# Minibinder design against an SRPBCC family protein

The target is an SRPBCC family protein from Nocardioidaceae.

Target sequence: MNRTVIEASIEIDAPPNEVWDVVSDLKRMGEWSPQCRKMIILGREVKKGTRTLNINRAGKLHWPTTAKVTEFEPNKKLAFRIVENRTIWTYELEPTATGTKLTESRKAPNGVSRPSNFATERGMGGIDKFEASLERGIKKTLARIKSEVETD

Starting minibinder: MSEKLKKEREILLEKFQELYDRIEDRLEKSLDGDEAFQLVGAKGVAGAIMEELEDDDEDEEDLEENLEFYAFLADILSKKNFEEAIEEIFERFN

This is the structural model for those sequences.
């Protein structure tokens, strides 16, 4: 059924504050994530409690979601919950000897919501295919963030 | 909160409640998986906006700034062609 955790990590040759500046700028998420066409901040700034309107893409299909920022620890951790499917997206920064290890996760500790799973089984090629595409998307997102942070 | 903001909030709450109910009704009748996927999302957006509008602790400057956007969303989410609605959102933010 749904995977409890889908995640990947990447080593970035930059200190955590430089990685954080890119990752925490949520309105730029569409530059990194192939599934995200646009992430719109509702309000003036990103902080714990901030909501976003997300426009998502897979192939030619677009759909909206909303998120609420649940954790906002500068230079350490950003998390937001996708309201419609009850999943949590997390970005964790760990300092390393040469820079930062950035981990992106999609977590579904209580599974994905029934309406979202029902719709995904009927569209998107099914749950397994959709979740495999999320894993590929995580890896691409991490690589694009690394490229952005490491560009002089 | 000013009386003007209270009235605008109540008007939008009613609009989003009606939209939410129509989306839910349409979702229950949907046989198209892609349409159902979009309708689940649209229902969630309407619900989240209603929660924002009902939040008495919301920063009034944030609410005032967001009311125009919420009115815009109410208009476009009522459209049957979701792809047109998405393009309107994208144009507004480009």
């Amino acid at each position: 059924m749904n995977r409890t955790v889908i995640e990947a990590s990447i080593e970035i040759d930059a200190p955590p504050n430089e990685v954080w500046d890119v990752v925490s700028d949520l309105k730029r998420m569409g530059e990194w994530s192939p599934q995200c066409r646009k992430m719109i901040i509702l309000g003036r700034e990103v902080k714990k409690g901030t909501r976003t309107l997300n426009i998502n893409r897979a192939g030619k299909l677009h759909w909206p979601t909303t998120a609420k920022v649940t954790e906002f620890e500068p230079n350490k951790k950003l998390a937001f919950r996708i309201v419609e499917n009850r999943t949590i997206w997390t970005y964790e920064l760990e300092p390393t000897a040469t820079g930062t290890k950035l981990t992106e996760s999609r977590k579904a500790p209580n599974g994905v919501s029934r309406p979202s799973n029902f719709a995904t089984e009927r569209g998107m090629g099914g749950i397994d295919k959709f979740e495999a595409s999320l894993e590929r998307g995580i890896k691409k997102t991490l690589a694009r963030i690394k490229s952005e942070v490491e560009t002089d | 909160m000013s009386e003007k903001l209270k009235k605008e909030r109540e008007i939008l709450l009613e609009k989003f409640q009606e939209l939410y109910d129509r989306i839910e009704d349409r979702l229950e009748k949907s046989l198209d998986g892609d349409e159902a996927f979009q309708l689940v999302g649209a229902k969630g957006v309407a619900g989240a906006i209603m929660e924002e509008l009902e939040d008495d602790d919301e920063d009034e400057e944030d609410l005032e700034e967001n009311l125009e956007f919420y009115a815009f969303l109410a208009d476009i989410l009522s459209k049957k062609n979701f792809e047109e609605a998405i393009e309107e959102i994208f144009e507004r933010f480009n």

All structures are predictions, and each outcome is computed from the modelled interface rather than measured.

## Aspartate in place of Glu61

With aspartate in place of the binder's Glu61, the variant ranks about level with the starting design, which remains the parent. Glu61, in helix 3, forms a salt bridge with target Arg44, whereas the shorter aspartate only grazes it. That bridge appears to contribute little.

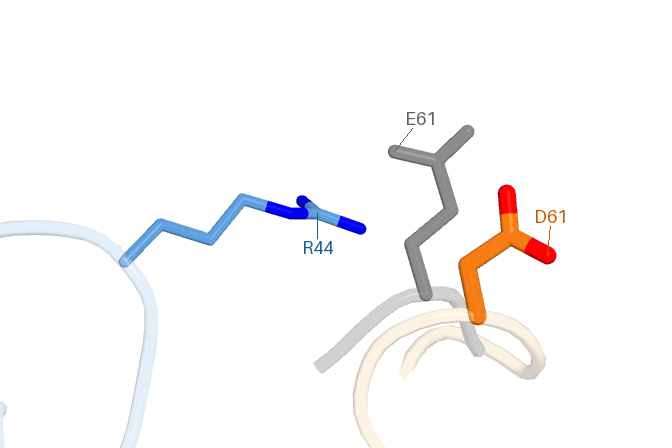
Aspartate in place of Glu61 near target Arg44, with the old side chain in gray, the new one in orange and target residues in blue. Dashes in these pictures mark polar contacts in a single prediction; only those that persist from model to model count as bonds in the text.

## Arginine in place of Ala48

Arginine in place of Ala48, in binder helix 2, scores below the parent and is dropped. Alanine rests against target Thr66. Arginine keeps that contact and reaches target Val83, but it also brings a positive charge close to target Arg51. Repulsion and added bulk may both count against it.

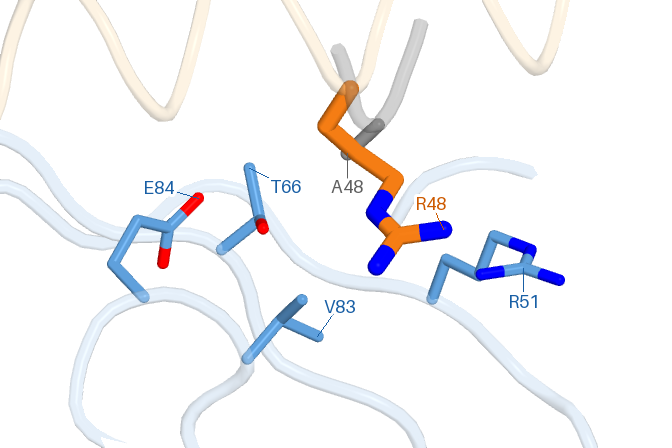
Arginine in place of Ala48, with target Arg51, Thr66, Val83 and Glu84.

## Serine in place of Ala48

A binder with serine in place of Ala48 is predicted to bind better and becomes the parent. It trades alanine's contact with target Thr66 for a hydrogen bond to target Glu84. The hydroxyl adds little volume and no charge, which probably suits a site flanked by both acidic and basic target residues.

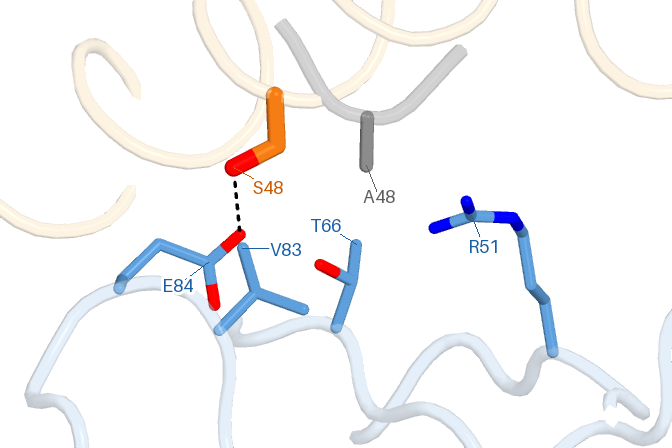
Serine in place of Ala48, with target Arg51, Thr66, Val83 and Glu84.

## Phenylalanine in place of Ser48

Phenylalanine in place of the binder's Ser48 ranks lower, so serine stays. The ring lies against target Leu42, Arg51 and Thr66 but cannot hydrogen bond to Glu84. Since both large residues fare poorly here, a small polar side chain seems more useful than extra contact area.

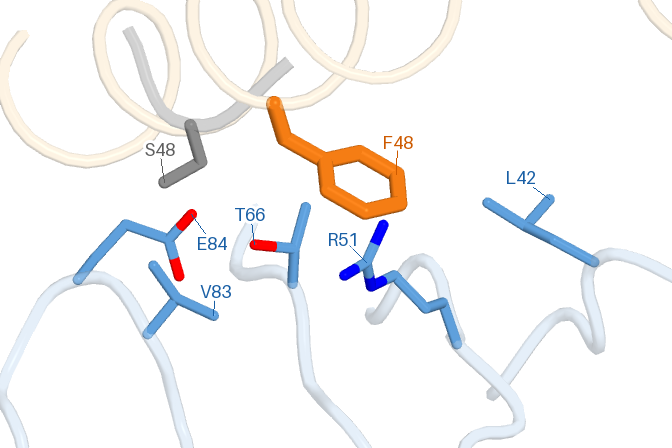
Phenylalanine in place of Ser48, with target Leu42, Arg51, Thr66, Val83 and Glu84.

## Aspartate in place of Asn94

Aspartate in place of Asn94, the binder's last residue, leaves the ranking essentially unchanged and is not kept. A glancing contact with target Lys38 becomes a salt bridge, while binder Phe37 loses touch with target Leu61. An ion pair at a chain end may be too mobile to add much.

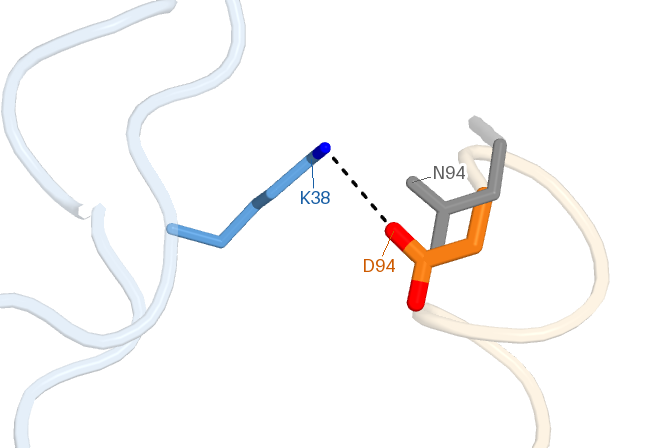
Aspartate in place of Asn94, beside target Lys38.

## Lysine in place of Glu65

The variant with lysine in place of Glu65, in binder helix 3, scores on a par with the parent, which is retained. Glutamate touches target Gly43 and forms a salt bridge with Arg44. Lysine instead hydrogen bonds to the Gly43 backbone, and binder Ser48 gains a hydrogen bond to target Arg51. The new bonds may offset the lost bridge.

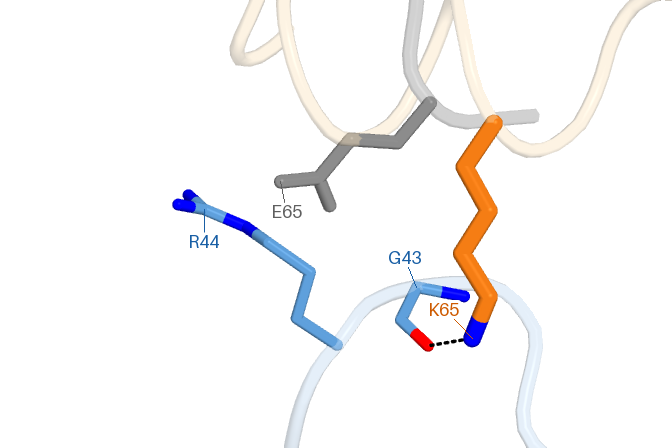
Lysine in place of Glu65, with target Gly43 and Arg44.

## Leucine in place of Glu65

With leucine in place of Glu65, the design is expected to be a weaker binder and is set aside. The contacts with target Gly43 and Arg44 disappear, and leucine finds no lasting partner. As glutamate and lysine both serve, this position probably needs a polar group that reaches the target, whatever its charge.

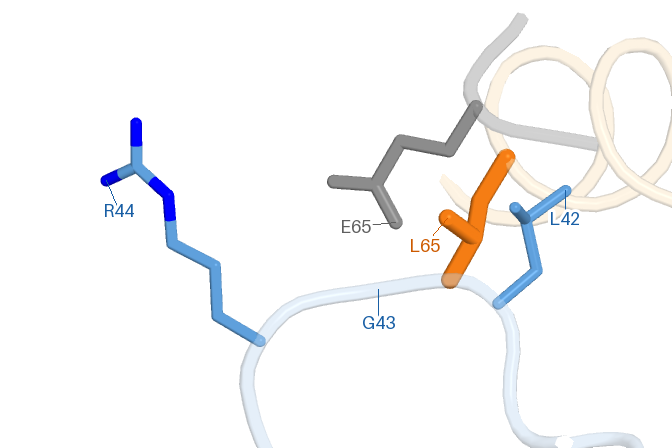
Leucine in place of Glu65, with target Leu42, Gly43 and Arg44.

## Aspartate in place of Glu58

Aspartate in place of Glu58, in a binder loop, ranks much like the parent and is not adopted. Glutamate only brushes target Arg51, and aspartate makes no consistent contact, so there seems to be little to lose.

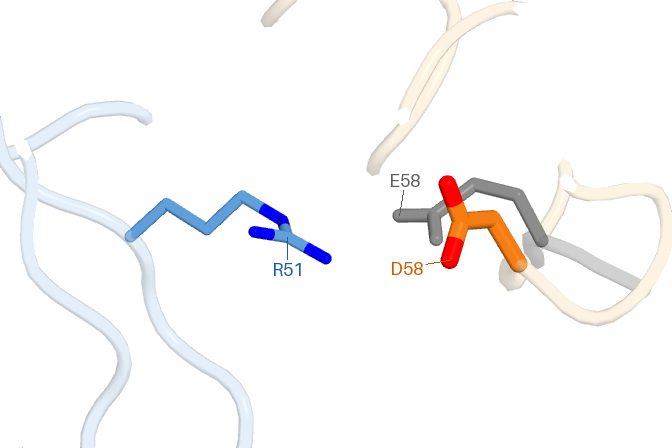
Aspartate in place of Glu58, near target Arg51.

## Tyrosine in place of Phe69

Tyrosine in place of Phe69, in binder helix 3, is predicted to bind worse, and phenylalanine stays. The original ring sits against Leu42 and Leu53 of the target, while tyrosine keeps only Leu42. These nonpolar side chains offer a hydroxyl no partner, which may explain the poorer fit.

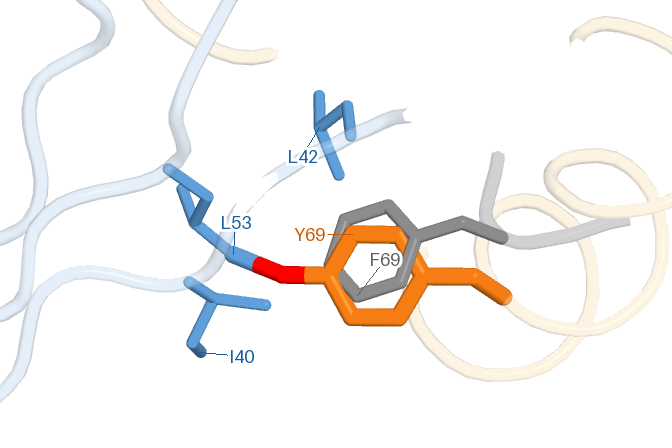
Tyrosine in place of Phe69, with target Ile40, Leu42 and Leu53.

## Glutamate in place of Gln38

With glutamate in place of Gln38, in binder helix 2, the variant scores far above the parent and replaces it. Glutamine lies against target Leu61 and hydrogen bonds to the His62 backbone, whereas glutamate only skims His62 and Pro64.

The binder also settles into a different position. Its Val45 and Ser48 now press against target Glu84, and its Glu68 meets target Leu42. Binder Phe37, Val40 and Glu61 let go of target Thr120, Pro115 and Arg44, respectively. Because residue 38 itself loses contact, the gain probably comes from this new seating.

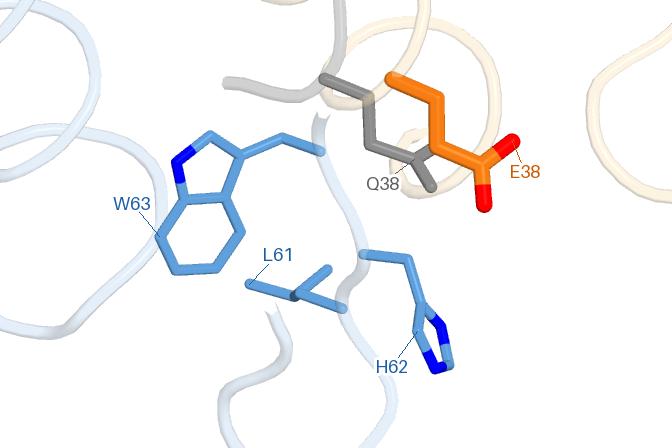
Glutamate in place of Gln38, with target Leu61, His62 and Trp63.

## Isoleucine in place of Phe90

Isoleucine in place of Phe90, in binder helix 4, ranks below the new parent and is discarded. The aromatic ring covers target Arg37 and Lys38, whose long side chains offer nonpolar surface. Isoleucine keeps Arg37 but exchanges Lys38 for Ile55.

Distant contacts change too. Binder Glu38 takes up glutamine's old contacts with target Leu61 and His62, and Phe37 returns to target Thr120. Binder Ser48 and Glu68 lose their close fit with target Glu84 and Leu42. This looks like a partial return to the earlier seating.

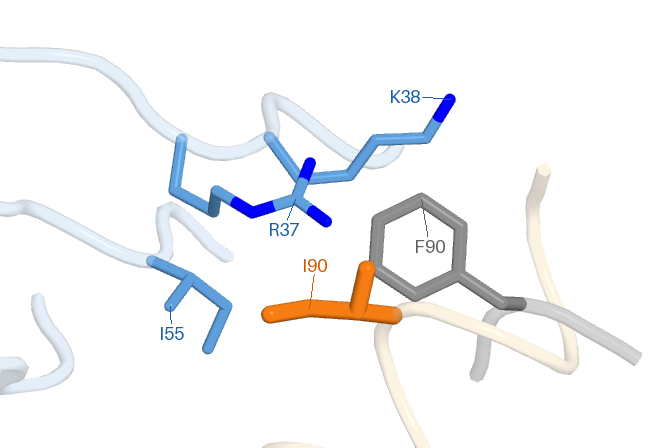
Isoleucine in place of Phe90, with target Arg37, Lys38 and Ile55.

## Glutamine in place of Asn66

A design with glutamine in place of Asn66, in binder helix 3, is expected to be a much weaker binder, so the parent stands. Asparagine grazes target Arg51 and glutamine grazes Leu42, a change too small to explain the result. The whole binder moves, however, with its Glu38 back against target Leu61 and His62 and its Phe69 parted from target Arg51.

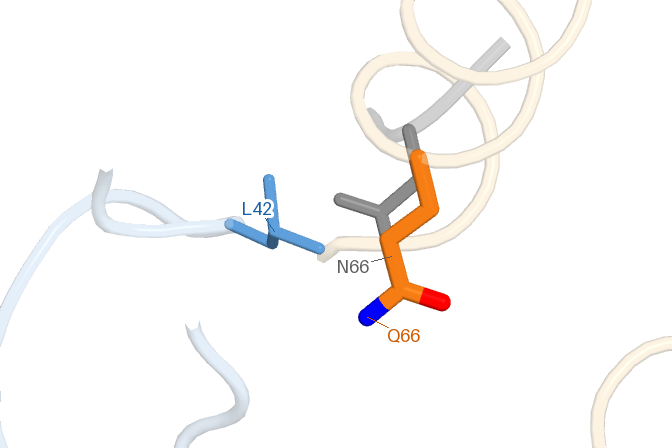
Glutamine in place of Asn66 near target Leu42, with the old binder overlaid on the new pose.

## Isoleucine in place of Glu68

Isoleucine in place of Glu68, also in binder helix 3, scores far lower and is rejected. Glutamate reaches target Leu42, but the shorter, branched isoleucine has no stable contact, despite being hydrophobic. Neighbouring Phe69 loses target Arg51 and Thr52, and the earlier contacts of binder residues 37 and 38 reappear. The cost probably reflects this wider rearrangement.

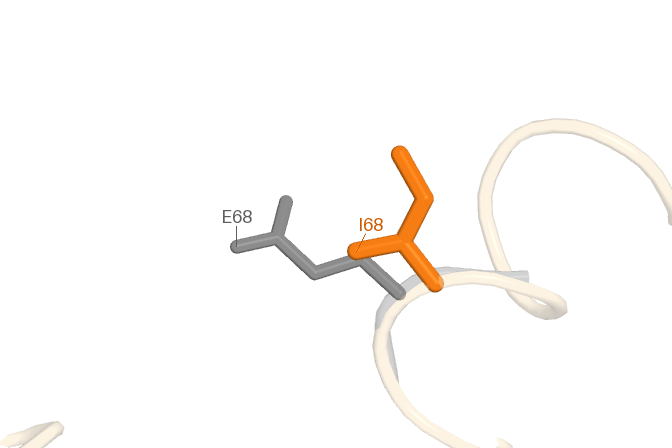
Isoleucine in place of Glu68, with the old binder overlaid on the new pose and no target residue near enough to draw.

## Glutamate in place of Asp34

Glutamate in place of Asp34, in binder helix 2, is predicted to bind much worse, and aspartate is retained. Aspartate touches target Lys60 and Leu61 and forms a salt bridge with Lys60. Glutamate keeps only Leu61, and the binder moves, again showing contacts of the earlier seating. With the charge unchanged, side-chain length is the likely problem.

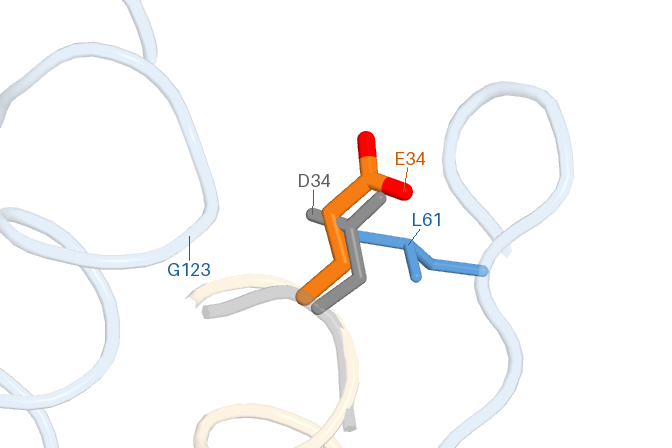
Glutamate in place of Asp34 with target Leu61 and Gly123, the old binder overlaid on the new pose.

## Tyrosine in place of Phe93

The variant carrying tyrosine in place of Phe93, in the binder's tail, ranks far below the parent and goes no further. Both residues hydrogen bond through their backbone to target Lys38 and touch Ile40, but tyrosine loses Leu42. Binder Glu68 loses Leu42 as well, and the older contacts return. As at position 69, a hydroxyl seems ill suited to this hydrophobic patch.

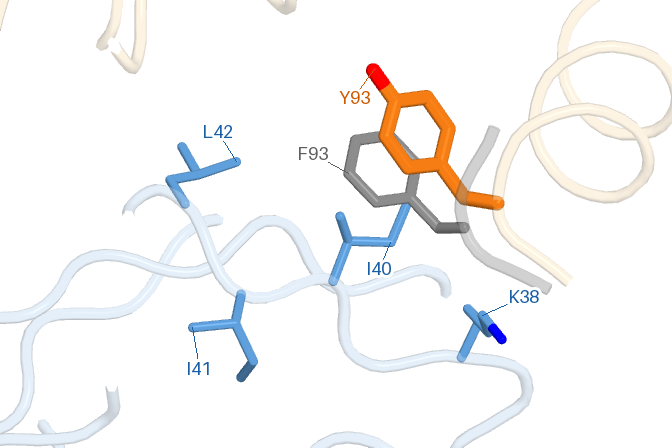
Tyrosine in place of Phe93, with target Lys38, Ile40, Ile41 and Leu42.

## Valine in place of Ala42

Valine in place of Ala42, in binder helix 2, scores about the same as the parent and is not carried forward. A faint contact with target Pro64 becomes a full one, with no change elsewhere. There appears to be room for the extra methyl groups but little reward.

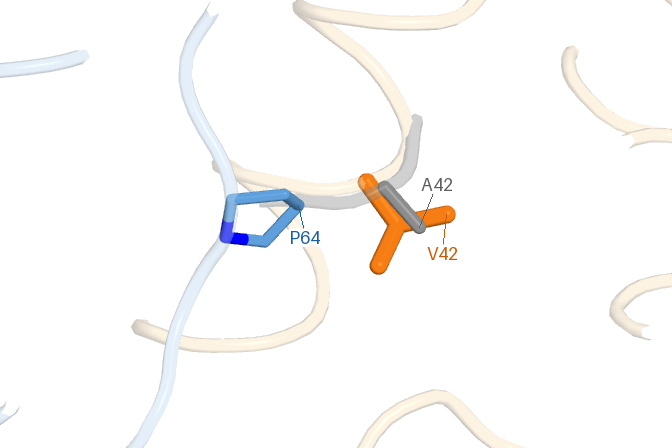
Valine in place of Ala42, beside target Pro64.

## Glutamate in place of Phe82

With glutamate in place of Phe82, in binder helix 4, the design ranks far lower, leaving the parent unchanged. Phenylalanine nestles against target Ile55, His62, Trp63 and Pro64. Glutamate holds none of these contacts, and the binder is displaced. A charged side chain probably cannot stand in for a ring on this largely nonpolar surface.

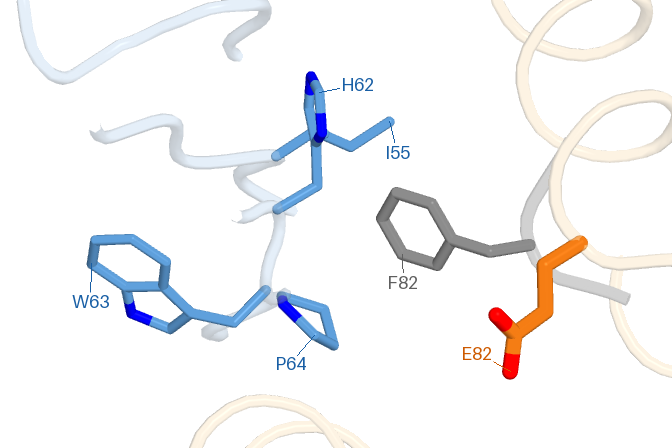
Glutamate in place of Phe82, with target Ile55, His62, Trp63 and Pro64.

## Aspartate in place of Asn66

Aspartate in place of the binder's Asn66 ranks roughly even with the parent and is not kept. The marginal contact with target Arg51 becomes a salt bridge, and binder Glu65 pairs with target Lys47. However, binder Phe37, Val45 and Glu68 lose target Met124, Thr66 and Leu42, respectively, so gains and losses may cancel. Set beside glutamine, this suggests that length matters more than charge here.

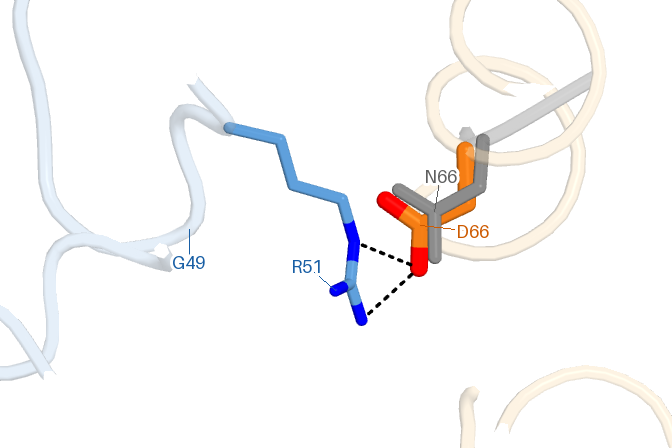
Aspartate in place of Asn66, with target Gly49 and Arg51.

## The resulting design

The best design carries serine in place of Ala48 and glutamate in place of Gln38. It ranks far above the start, and its interface is predicted with confidence.

Final sequence: MSEKLKKEREILLEKFQELYDRIEDRLEKSLDGDEAFELVGAKGVAGSIMEELEDDDEDEEDLEENLEFYAFLADILSKKNFEEAIEEIFERFN

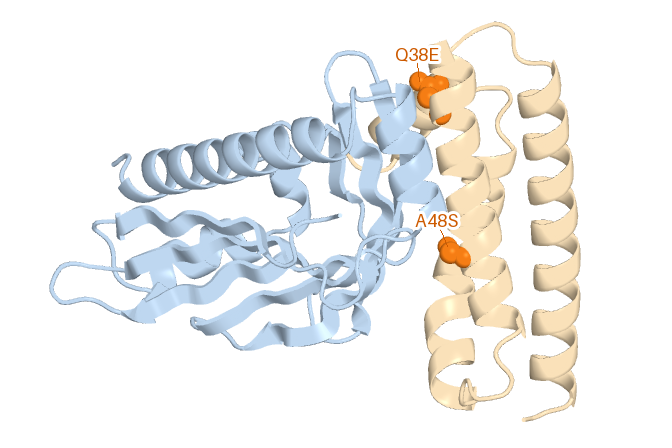
The final complex, with the target in pale blue, the binder in pale orange and side chains that differ from the start as orange spheres.

## What the predictions favor for this target

The predictions favor hydrophobic side chains over the target's strands. Binder Phe82 covers target Ile55 and His62 to Pro64, Phe90 lies on Arg37 and Lys38, Phe93 on Ile40 and Leu42, and Phe69 on Arg51, Thr52 and Thr66. Each ranks above the replacement tried. Binder Phe72, Leu73, Ile76, Ile86 and Ile89 together cover target Ile40, Leu53 and Ile55, while Val45 meets target Pro64 and Phe37 spans target Trp63, Ala119 and Met124, though none of these binder positions is tested by mutation.

The favored polar residues on the binder are a small hydrogen-bond donor at 48 for target Glu84, a short acid at 34 for target Lys60, and glutamates at 38 and 68, which appear to support the better-ranked seating. Position 65 accepts either charge, and added salt bridges at 66 and 94 bring no clear predicted gain.

The models argue against bulk at binder position 48, hydroxyls on the rings at 69 and 93, glutamate at 82, isoleucine at 90, longer side chains at 34 and 66, and aliphatic replacements at 65 and 68. Even conservative mutations can rearrange distant contacts, so each is best judged across the whole interface.